# Nanobody designs against a Methylobacterium DUF6894 domain-containing protein

Target sequence: MPRFFFHLRHAPGPDGLARDPEGDALPGPGEARAHALAIARGLIARTRVHAVRDWFACTFEVTDEDDRPVMAVPFSDTVMADED

Starting nanobody, numbered sequentially along the chain: QVQLVESGGGLVQPGGSLRLSCAASGFTFSDNFMTWVRQAPGKGPEWIAVITEDGKRLMTDSTKGRFTISRDNAKNTLYLQMTSLKPEDTALYYCAKDDDDDPDRYYRGPGTQVTVSS

Folding the sequences together gives this model.
């Protein structure tokens, strides 16, 4: 089962990335997108520390095991009417 | 009532290691995202890492893999393993969780001081 890594882009540049060191084994890209949205909803709802000023401006930069880009999942997708 | 108590800080030389602990009580620890934050003198708070209830970890890239968040749900304890410490890591380190009922509130501990100096 392929492994996807959900790196959090919260600001531009190398210091604006929070890396996912373990990743998650998921059947495919559709499941990876759903997983990214689930994590994003949790962060938005349950992490109110002021070091990240606007979660809705964040994006998951999803990669595979070889650090190749798979998709980008904006946190704003969690609140779009066509997402839920 | 929610309590978070950090420990494990201290004075270390550059290149040293520390393991910080956050003992949690007054809530269902295993159902909560937990966060480490640091605050250096004269600076705003800096988010270090978050760990979800099922163990997913996100670590700020600014520490370049030198820090690792973990949790032990059986002991109601959150950890931060710190290696290759640098003077710029000098800060008060505290753990935090959000209030489940009020999105404008969070709980934090008093923090544990880490001082990296030769």
């Amino acid at each position: 089962m392929p492994r996807f890594f959900f790196h959090l882009r919260h600001a531009p540049g190398p210091d604006g990335l929070a890396r996912d060191p373990e990743g998650d084994a998921l059947p495919g890209p559709g499941e990876a997108r759903a997983h990214a949205l689930a994590i994003a909803r949790g962060l938005i709802a349950r992490t109110r520390v002021h070091a990240v000023r606007d979660w809705f401006a964040c994006t998951f930069e999803v990669t595979d095991e070889d650090d190749r880009p798979v998709m980008a999942v904006p946190f704003s997708d969690t609140v779009m009417a066509d997402e839920d | 009532q929610v309590q978070l108590v950090e420990s494990g800080g201290g004075l270390v030389q550059p290149g040293g290691s520390l393991r910080l602990s956050c003992a949690a009580s007054g809530f269902t620890f295993s159902d909560n995202f937990m966060t480490w934050v640091r605050q250096a003198p004269g600076k705003g708070p800096e988010w270090i890492a978050v760990i979800t209830e099922d163990g997913k970890r996100l670590m700020t890239d600014s520490t370049k893999g030198r820090f690792t968040i973990s949790r032990d749900n059986a002991k109601n304890t959150l950890y931060l393993q710190m290696t290759s410490l640098k003077p710029e890591d000098t800060a008060l380190y505290y753990c935090a969780k959000d209030d489940d009922d009020d999105p404008d509130r969070y709980y934090r501990g008093p923090g544990t001081q880490v001082t990296v100096s030769s």

All structures and binding effects described here were computed, not measured.

## p.Arg57Lys

Binder Arg57, in CDR2, lay against target Glu22 and formed a salt bridge with it. Set against the starting nanobody, the p.Arg57Lys design was predicted to bind better, and it became the parent. Lys57 kept the salt bridge and also reached target Pro21. Lysine probably fitted this loop more comfortably while supplying the same positive charge.

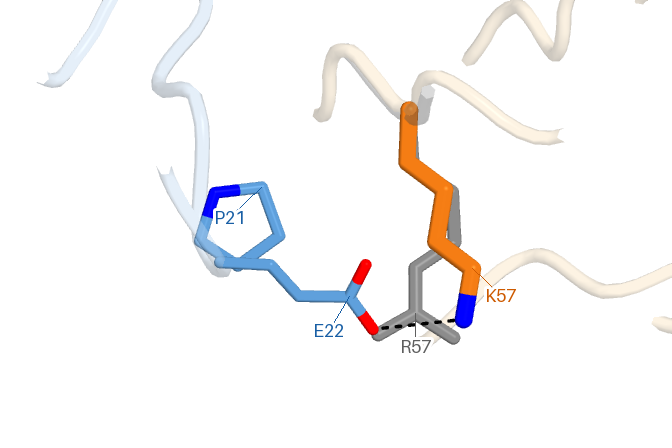
The p.Arg57Lys mutation beside target Pro21 and Glu22, with the old side chain gray, the new one orange and target residues blue. These views use one predicted model apiece and draw its polar contacts as dashes; some don't hold up in repeat predictions, and the text doesn't count them.

## p.Leu58Phe + p.Met59Arg

In CDR2, binder Leu58 touched target Leu8, Asp20 and Phe60, while binder Met59 touched target Pro21 and shared a backbone hydrogen bond with Arg19. With p.Leu58Phe + p.Met59Arg, predicted association was disfavored relative to the parent, which was retained. Phe58 exchanged target Asp20 for Ile39, and Arg59 kept methionine's contacts. Contacts also shifted in CDR1 and CDR3, suggesting that the larger side chains repositioned the binder.

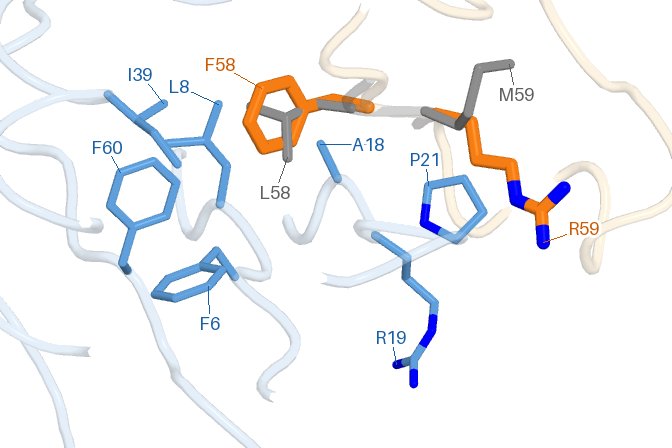
The p.Leu58Phe + p.Met59Arg mutations near target Leu8, Arg19, Pro21, Ile39 and Phe60.

## p.Phe33Thr

Binder Phe33, in CDR1, rested on target Gly42, Leu43 and Arg46. With p.Phe33Thr swapped in, the design was predicted to bind much like the parent and was not kept. Thr33 only grazed target Arg46, so the ring's contacts with this helix apparently contributed little.

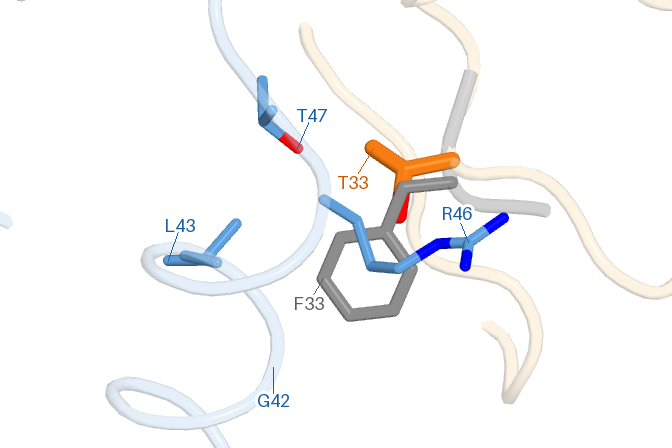
The p.Phe33Thr mutation beside target Gly42, Leu43, Arg46 and Thr47.

## p.Lys57His + p.Pro103Gln

Binder Lys57 contacted target Pro21 and paired with Glu22, while Pro103, in the binder's CDR3, brushed target Arg48. The p.Lys57His + p.Pro103Gln mutations yielded a design expected to grip less firmly than the parent, and both were dropped. His57 kept both neighbors but lost the salt bridge, and Gln103 lay more fully against target Arg48. Histidine is mostly uncharged at neutral pH, which may explain the decline, although neither mutation was tested alone.

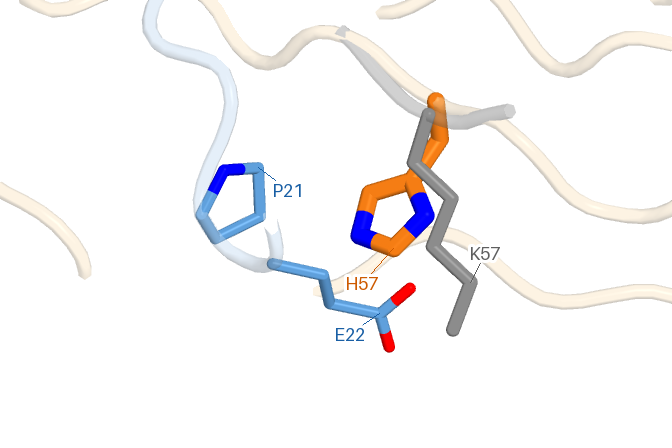
The p.Lys57His mutation beside target Pro21 and Glu22.

## p.Lys56Phe + p.Tyr106Glu

Binder Lys56, in CDR2, touched target Phe6, Asp20 and Ile39 and formed salt bridges with Asp20 and Asp24. Binder Tyr106, in CDR3, leaned on target His50. Given p.Lys56Phe + p.Tyr106Glu, predicted binding rose, and this design became the parent. Phe56 gave up the salt bridges but kept the other contacts and added target Phe60, while Glu106 scarcely reached target His50. An aromatic ring plausibly suited the target's hydrophobic cluster better than a charge did, but the two mutations' contributions were not separated.

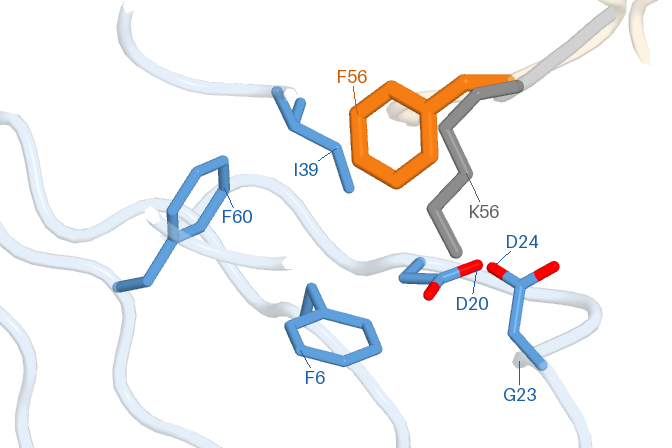
The p.Lys56Phe mutation among target Phe6, Asp20, Asp24, Ile39 and Phe60.

## p.Glu53Tyr + p.Leu58Ile

Binder Glu53, in CDR2, formed a salt bridge with target Arg46, and binder Leu58 now sat against target Leu8 and Ala18. The p.Glu53Tyr + p.Leu58Ile mutations loosened the modelled grip, so the parent stood. Tyr53 found no stable partner, whereas Ile58 kept leucine's contacts and added target Arg19 and Asp20. The lost charge pair or isoleucine's branching close to the backbone could have outweighed those additions.

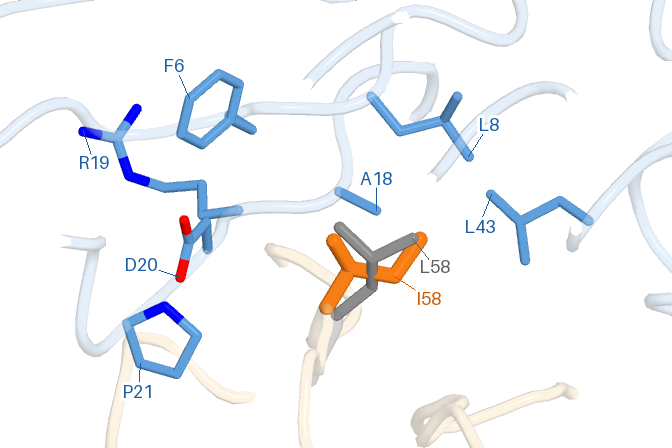
The p.Leu58Ile mutation near target Leu8, Ala18, Arg19 and Asp20.

## p.Phe33His

In this parent, binder Phe33 touched only target Arg46. Compared with the parent, the p.Phe33His design showed about the same computed binding and was not adopted. His33 hydrogen-bonded to the backbone of target Arg46 and touched Thr47. The new bond may have done little more than replace one to water.

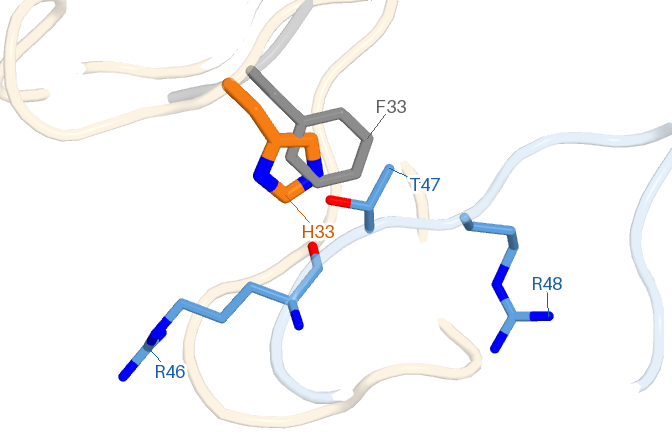
The p.Phe33His mutation beside target Arg46, Thr47 and Arg48.

## p.Phe56Leu + p.Pro103Ala

Binder Phe56 nestled among target Phe6, Asp20, Ile39 and Phe60, and binder Pro103 skimmed target Thr47 and Arg48. For the design carrying p.Phe56Leu + p.Pro103Ala, predicted association was strongly disfavored, and the parent was kept. The binder could not be placed reliably on the target, leaving no new contacts to interpret. Removing the ring, freeing CDR3 from proline's constraint, or both may have been responsible.

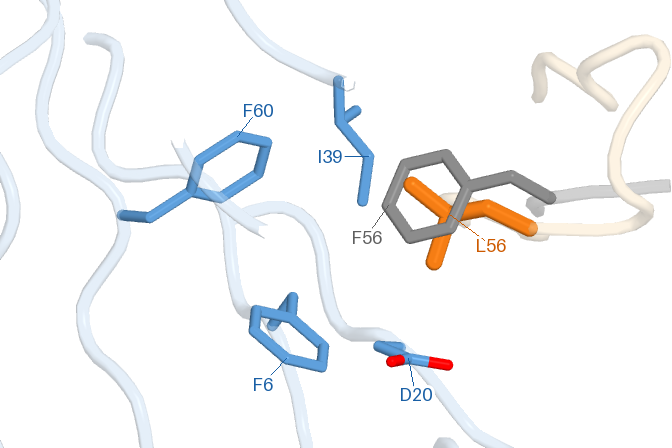
The p.Phe56Leu mutation with target Phe6, Asp20, Ile39 and Phe60.

## p.Glu53Met + p.Phe56Leu

Binder Glu53 paired with target Arg46, and binder Phe56 occupied the hydrophobic cluster. With p.Glu53Met + p.Phe56Leu, the design ended up a far weaker predicted binder and was set aside. Met53 made no lasting contact, and Leu56 kept target Asp20, Ile39 and Phe60 but lost Phe6. Both designs containing Leu56 had now fallen sharply, suggesting that leucine could not fill the ring's place, though each carried a second mutation.

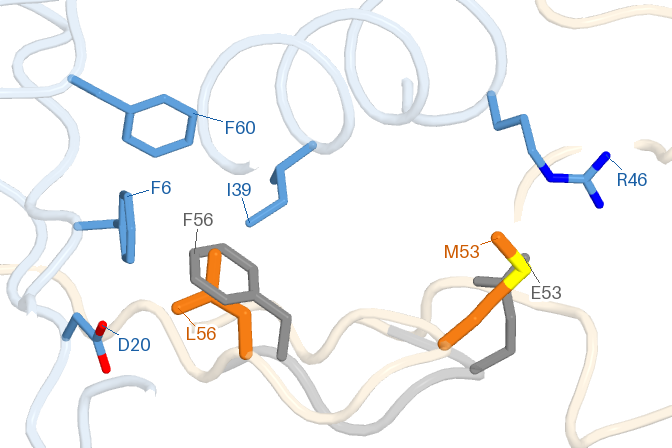
The p.Glu53Met + p.Phe56Leu mutations with target Phe6, Asp20, Ile39, Arg46 and Phe60.

## p.Leu58Lys

Binder Leu58 lay against two nonpolar strand residues, target Leu8 and Ala18. On its own, p.Leu58Lys yielded a design predicted to grip far less firmly than the parent, so leucine stayed. No dependable arrangement of the complex emerged. The likely cost was burying a charge against a nonpolar surface, which cannot replace the water that charge loses.

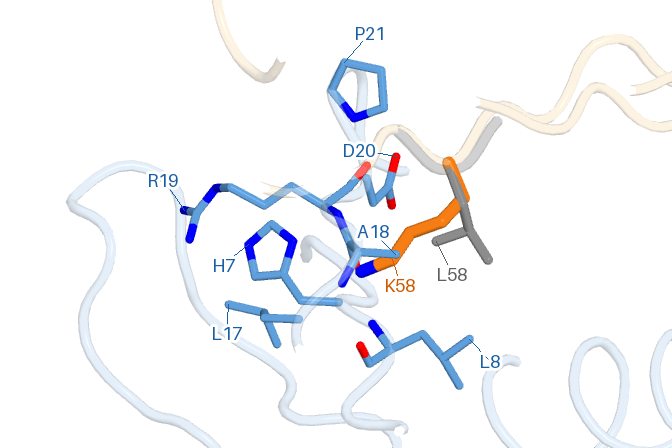
The p.Leu58Lys design laid onto the parent's pose, near target Leu8, Ala18, Arg19 and Asp20.

## p.Gly55Pro + p.Phe56Ile

Binder Gly55, in CDR2, made glancing contact with target Glu22, while its neighbor Phe56 met target Phe6, Asp20, Ile39 and Phe60. Given p.Gly55Pro + p.Phe56Ile, computed binding dropped steeply, and neither mutation was kept. The binder's placement was too uncertain to assign contacts. Proline forbids many backbone shapes open to glycine, and isoleucine lacks a broad aromatic face, so either could have disrupted the fit of CDR2.

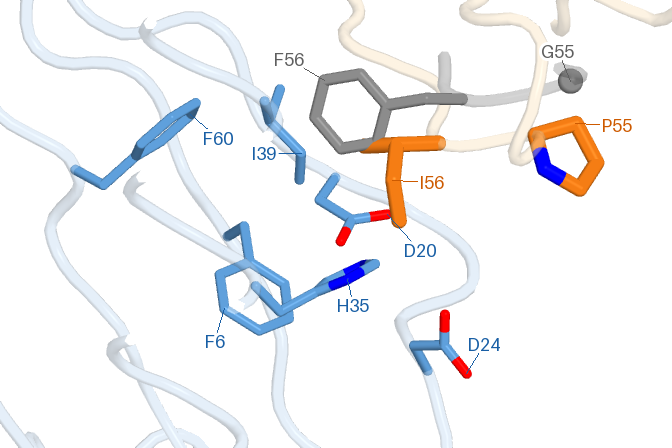
The p.Gly55Pro + p.Phe56Ile mutations with target Phe6, Asp20, Ile39 and Phe60.

## p.Glu53Gln + p.Asp98Tyr

Binder Glu53 held its salt bridge to target Arg46, and binder Asp98, in CDR3, touched target Thr47 and hydrogen-bonded to its backbone. Introducing p.Glu53Gln + p.Asp98Tyr left the predicted grip about as it was, and the parent remained. Gln53 only brushed target Arg46, and Tyr98 settled against target Arg48. Binder Asp61 also lost its backbone bond to target Leu17. Either these polar interactions mattered little or the tyrosine compensated for them.

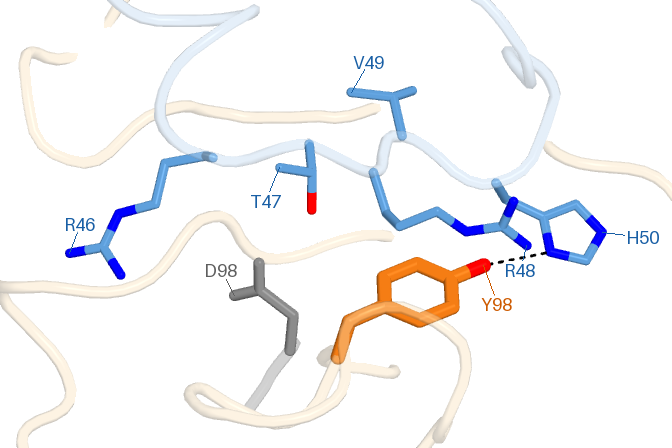
The p.Asp98Tyr mutation beside target Arg46, Thr47, Arg48, Val49 and His50.

## p.Phe56Tyr + p.Lys57Phe

Binder Phe56 reached target Phe60 in the hydrophobic cluster, and binder Lys57 touched target Pro21 and paired with Glu22. Set against the parent, the p.Phe56Tyr + p.Lys57Phe design had inferior predicted binding and was discarded. Tyr56 hydrogen-bonded to the backbone of target Phe6 but lost Phe60, while Phe57 kept both neighbors without the salt bridge. The hydroxyl may have displaced the ring, and the missing charge echoed the His57 design.

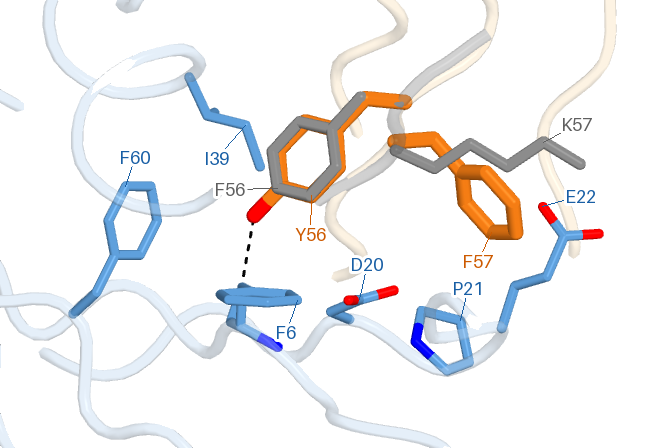
The p.Phe56Tyr + p.Lys57Phe mutations near target Phe6, Pro21, Glu22 and Phe60.

## p.Phe56Tyr + p.Leu58Asp

Together, binder Phe56 and Leu58 covered target Phe6, Leu8, Ala18, Asp20, Ile39 and Phe60. With p.Phe56Tyr + p.Leu58Asp, modelled association was heavily disfavored, leaving the parent in place. The complex had no trustworthy geometry. The resemblance to p.Leu58Lys suggested that this site tolerated neither charge at binder position 58, although Tyr56 may have contributed.

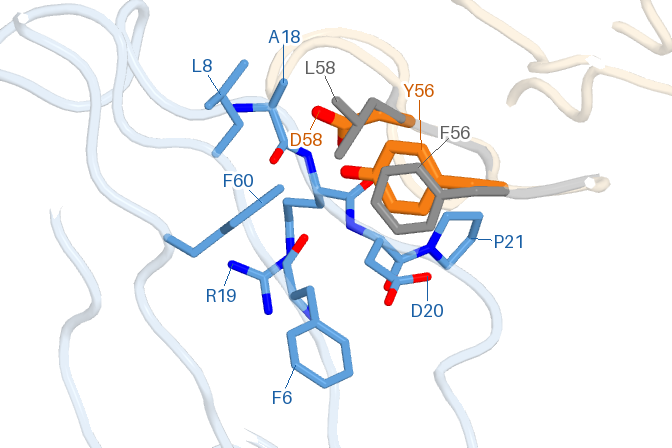
The p.Phe56Tyr + p.Leu58Asp design laid onto the parent's pose, near target Phe6, Leu8, Ala18, Asp20 and Phe60.

## p.Phe33Ala + p.Met59His

Binder Phe33 rested on target Arg46, while binder Met59 touched target Pro21 and bonded backbone to backbone with Arg19. With p.Phe33Ala + p.Met59His swapped in, the design ended up a stronger predicted binder and became the parent. Ala33 touched target Thr47, and His59 preserved methionine's contacts. Binder Val50 and Pro103 now rested against target Val49 and Arg48, respectively. Removing the ring perhaps let that target loop approach, but the small Thr33 had brought no gain earlier, so the contacts did not settle which mutation helped.

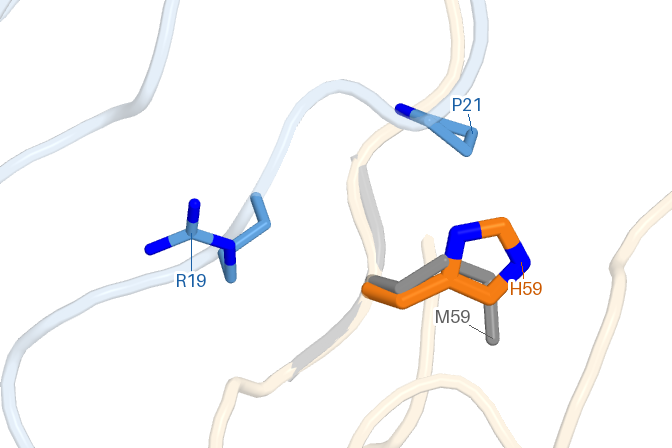
The p.Met59His mutation beside target Arg19 and Pro21.

## p.Leu58Phe + p.His59Arg

Binder Leu58 contacted target Leu8, Ala18 and Asp20, and binder His59 engaged target Pro21 and the backbone of Arg19. Given p.Leu58Phe + p.His59Arg, predicted binding fell, and the parent was retained. Phe58 traded target Asp20 for Phe60, and Arg59 kept histidine's contacts. Binder Glu53 and Asp98 gained hydrogen bonds, but binder Asp61 lost its backbone bond to target Leu17. Phenylalanine may have been too bulky here, though it was only ever tried alongside Arg59.

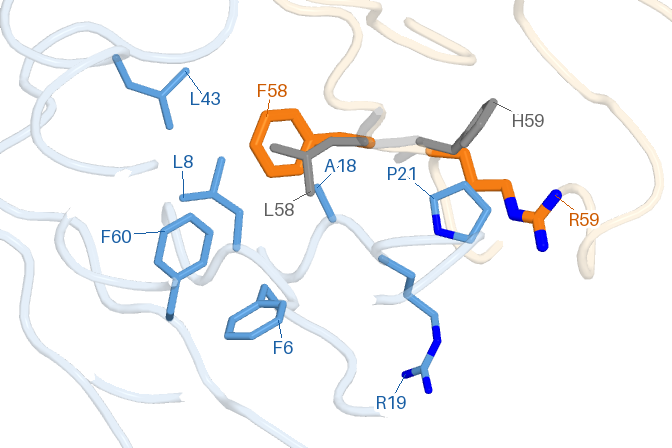
The p.Leu58Phe + p.His59Arg mutations near target Leu8, Ala18, Arg19, Pro21 and Phe60.

## The resulting design and what the predictions favored

The best design carried p.Phe33Ala + p.Lys56Phe + p.Arg57Lys + p.Met59His + p.Tyr106Glu. It was predicted to bind far better than the starting nanobody, with a confidently modelled interface.

Final sequence: QVQLVESGGGLVQPGGSLRLSCAASGFTFSDNAMTWVRQAPGKGPEWIAVITEDGFKLHTDSTKGRFTISRDNAKNTLYLQMTSLKPEDTALYYCAKDDDDDPDREYRGPGTQVTVSS

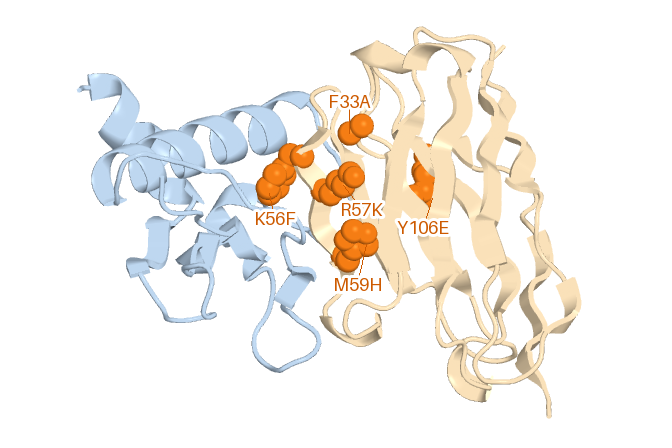
The whole final complex, with the target pale blue, the binder pale orange and side chains differing from the start as orange spheres.

The predictions favored an interface centered on the binder's CDR2. They preferred phenylalanine at position 56, against target Phe6, Ile39 and Phe60; a positive charge at 57, best supplied by lysine, for target Glu22; and leucine at 58, against target Leu8 and Ala18. Binder His59 and framework Asp61 added backbone hydrogen bonds to target Arg19 and Leu17. Binder Trp47, a framework residue never varied, covered target His10, Ala18, Val49 and Ala51. Binder position 33 was permissive and needed no large side chain.

The clearest thing to avoid was a charge at binder position 58. Designs also fared worse in prediction with leucine, isoleucine or tyrosine at 56, an uncharged residue at 57, isoleucine or phenylalanine at 58, or replacement of Gly55 or Pro103, although all of that evidence came from paired mutations. Overall, the predictions favored well-fitted hydrophobic side chains at 56 and 58, with a positive charge between them.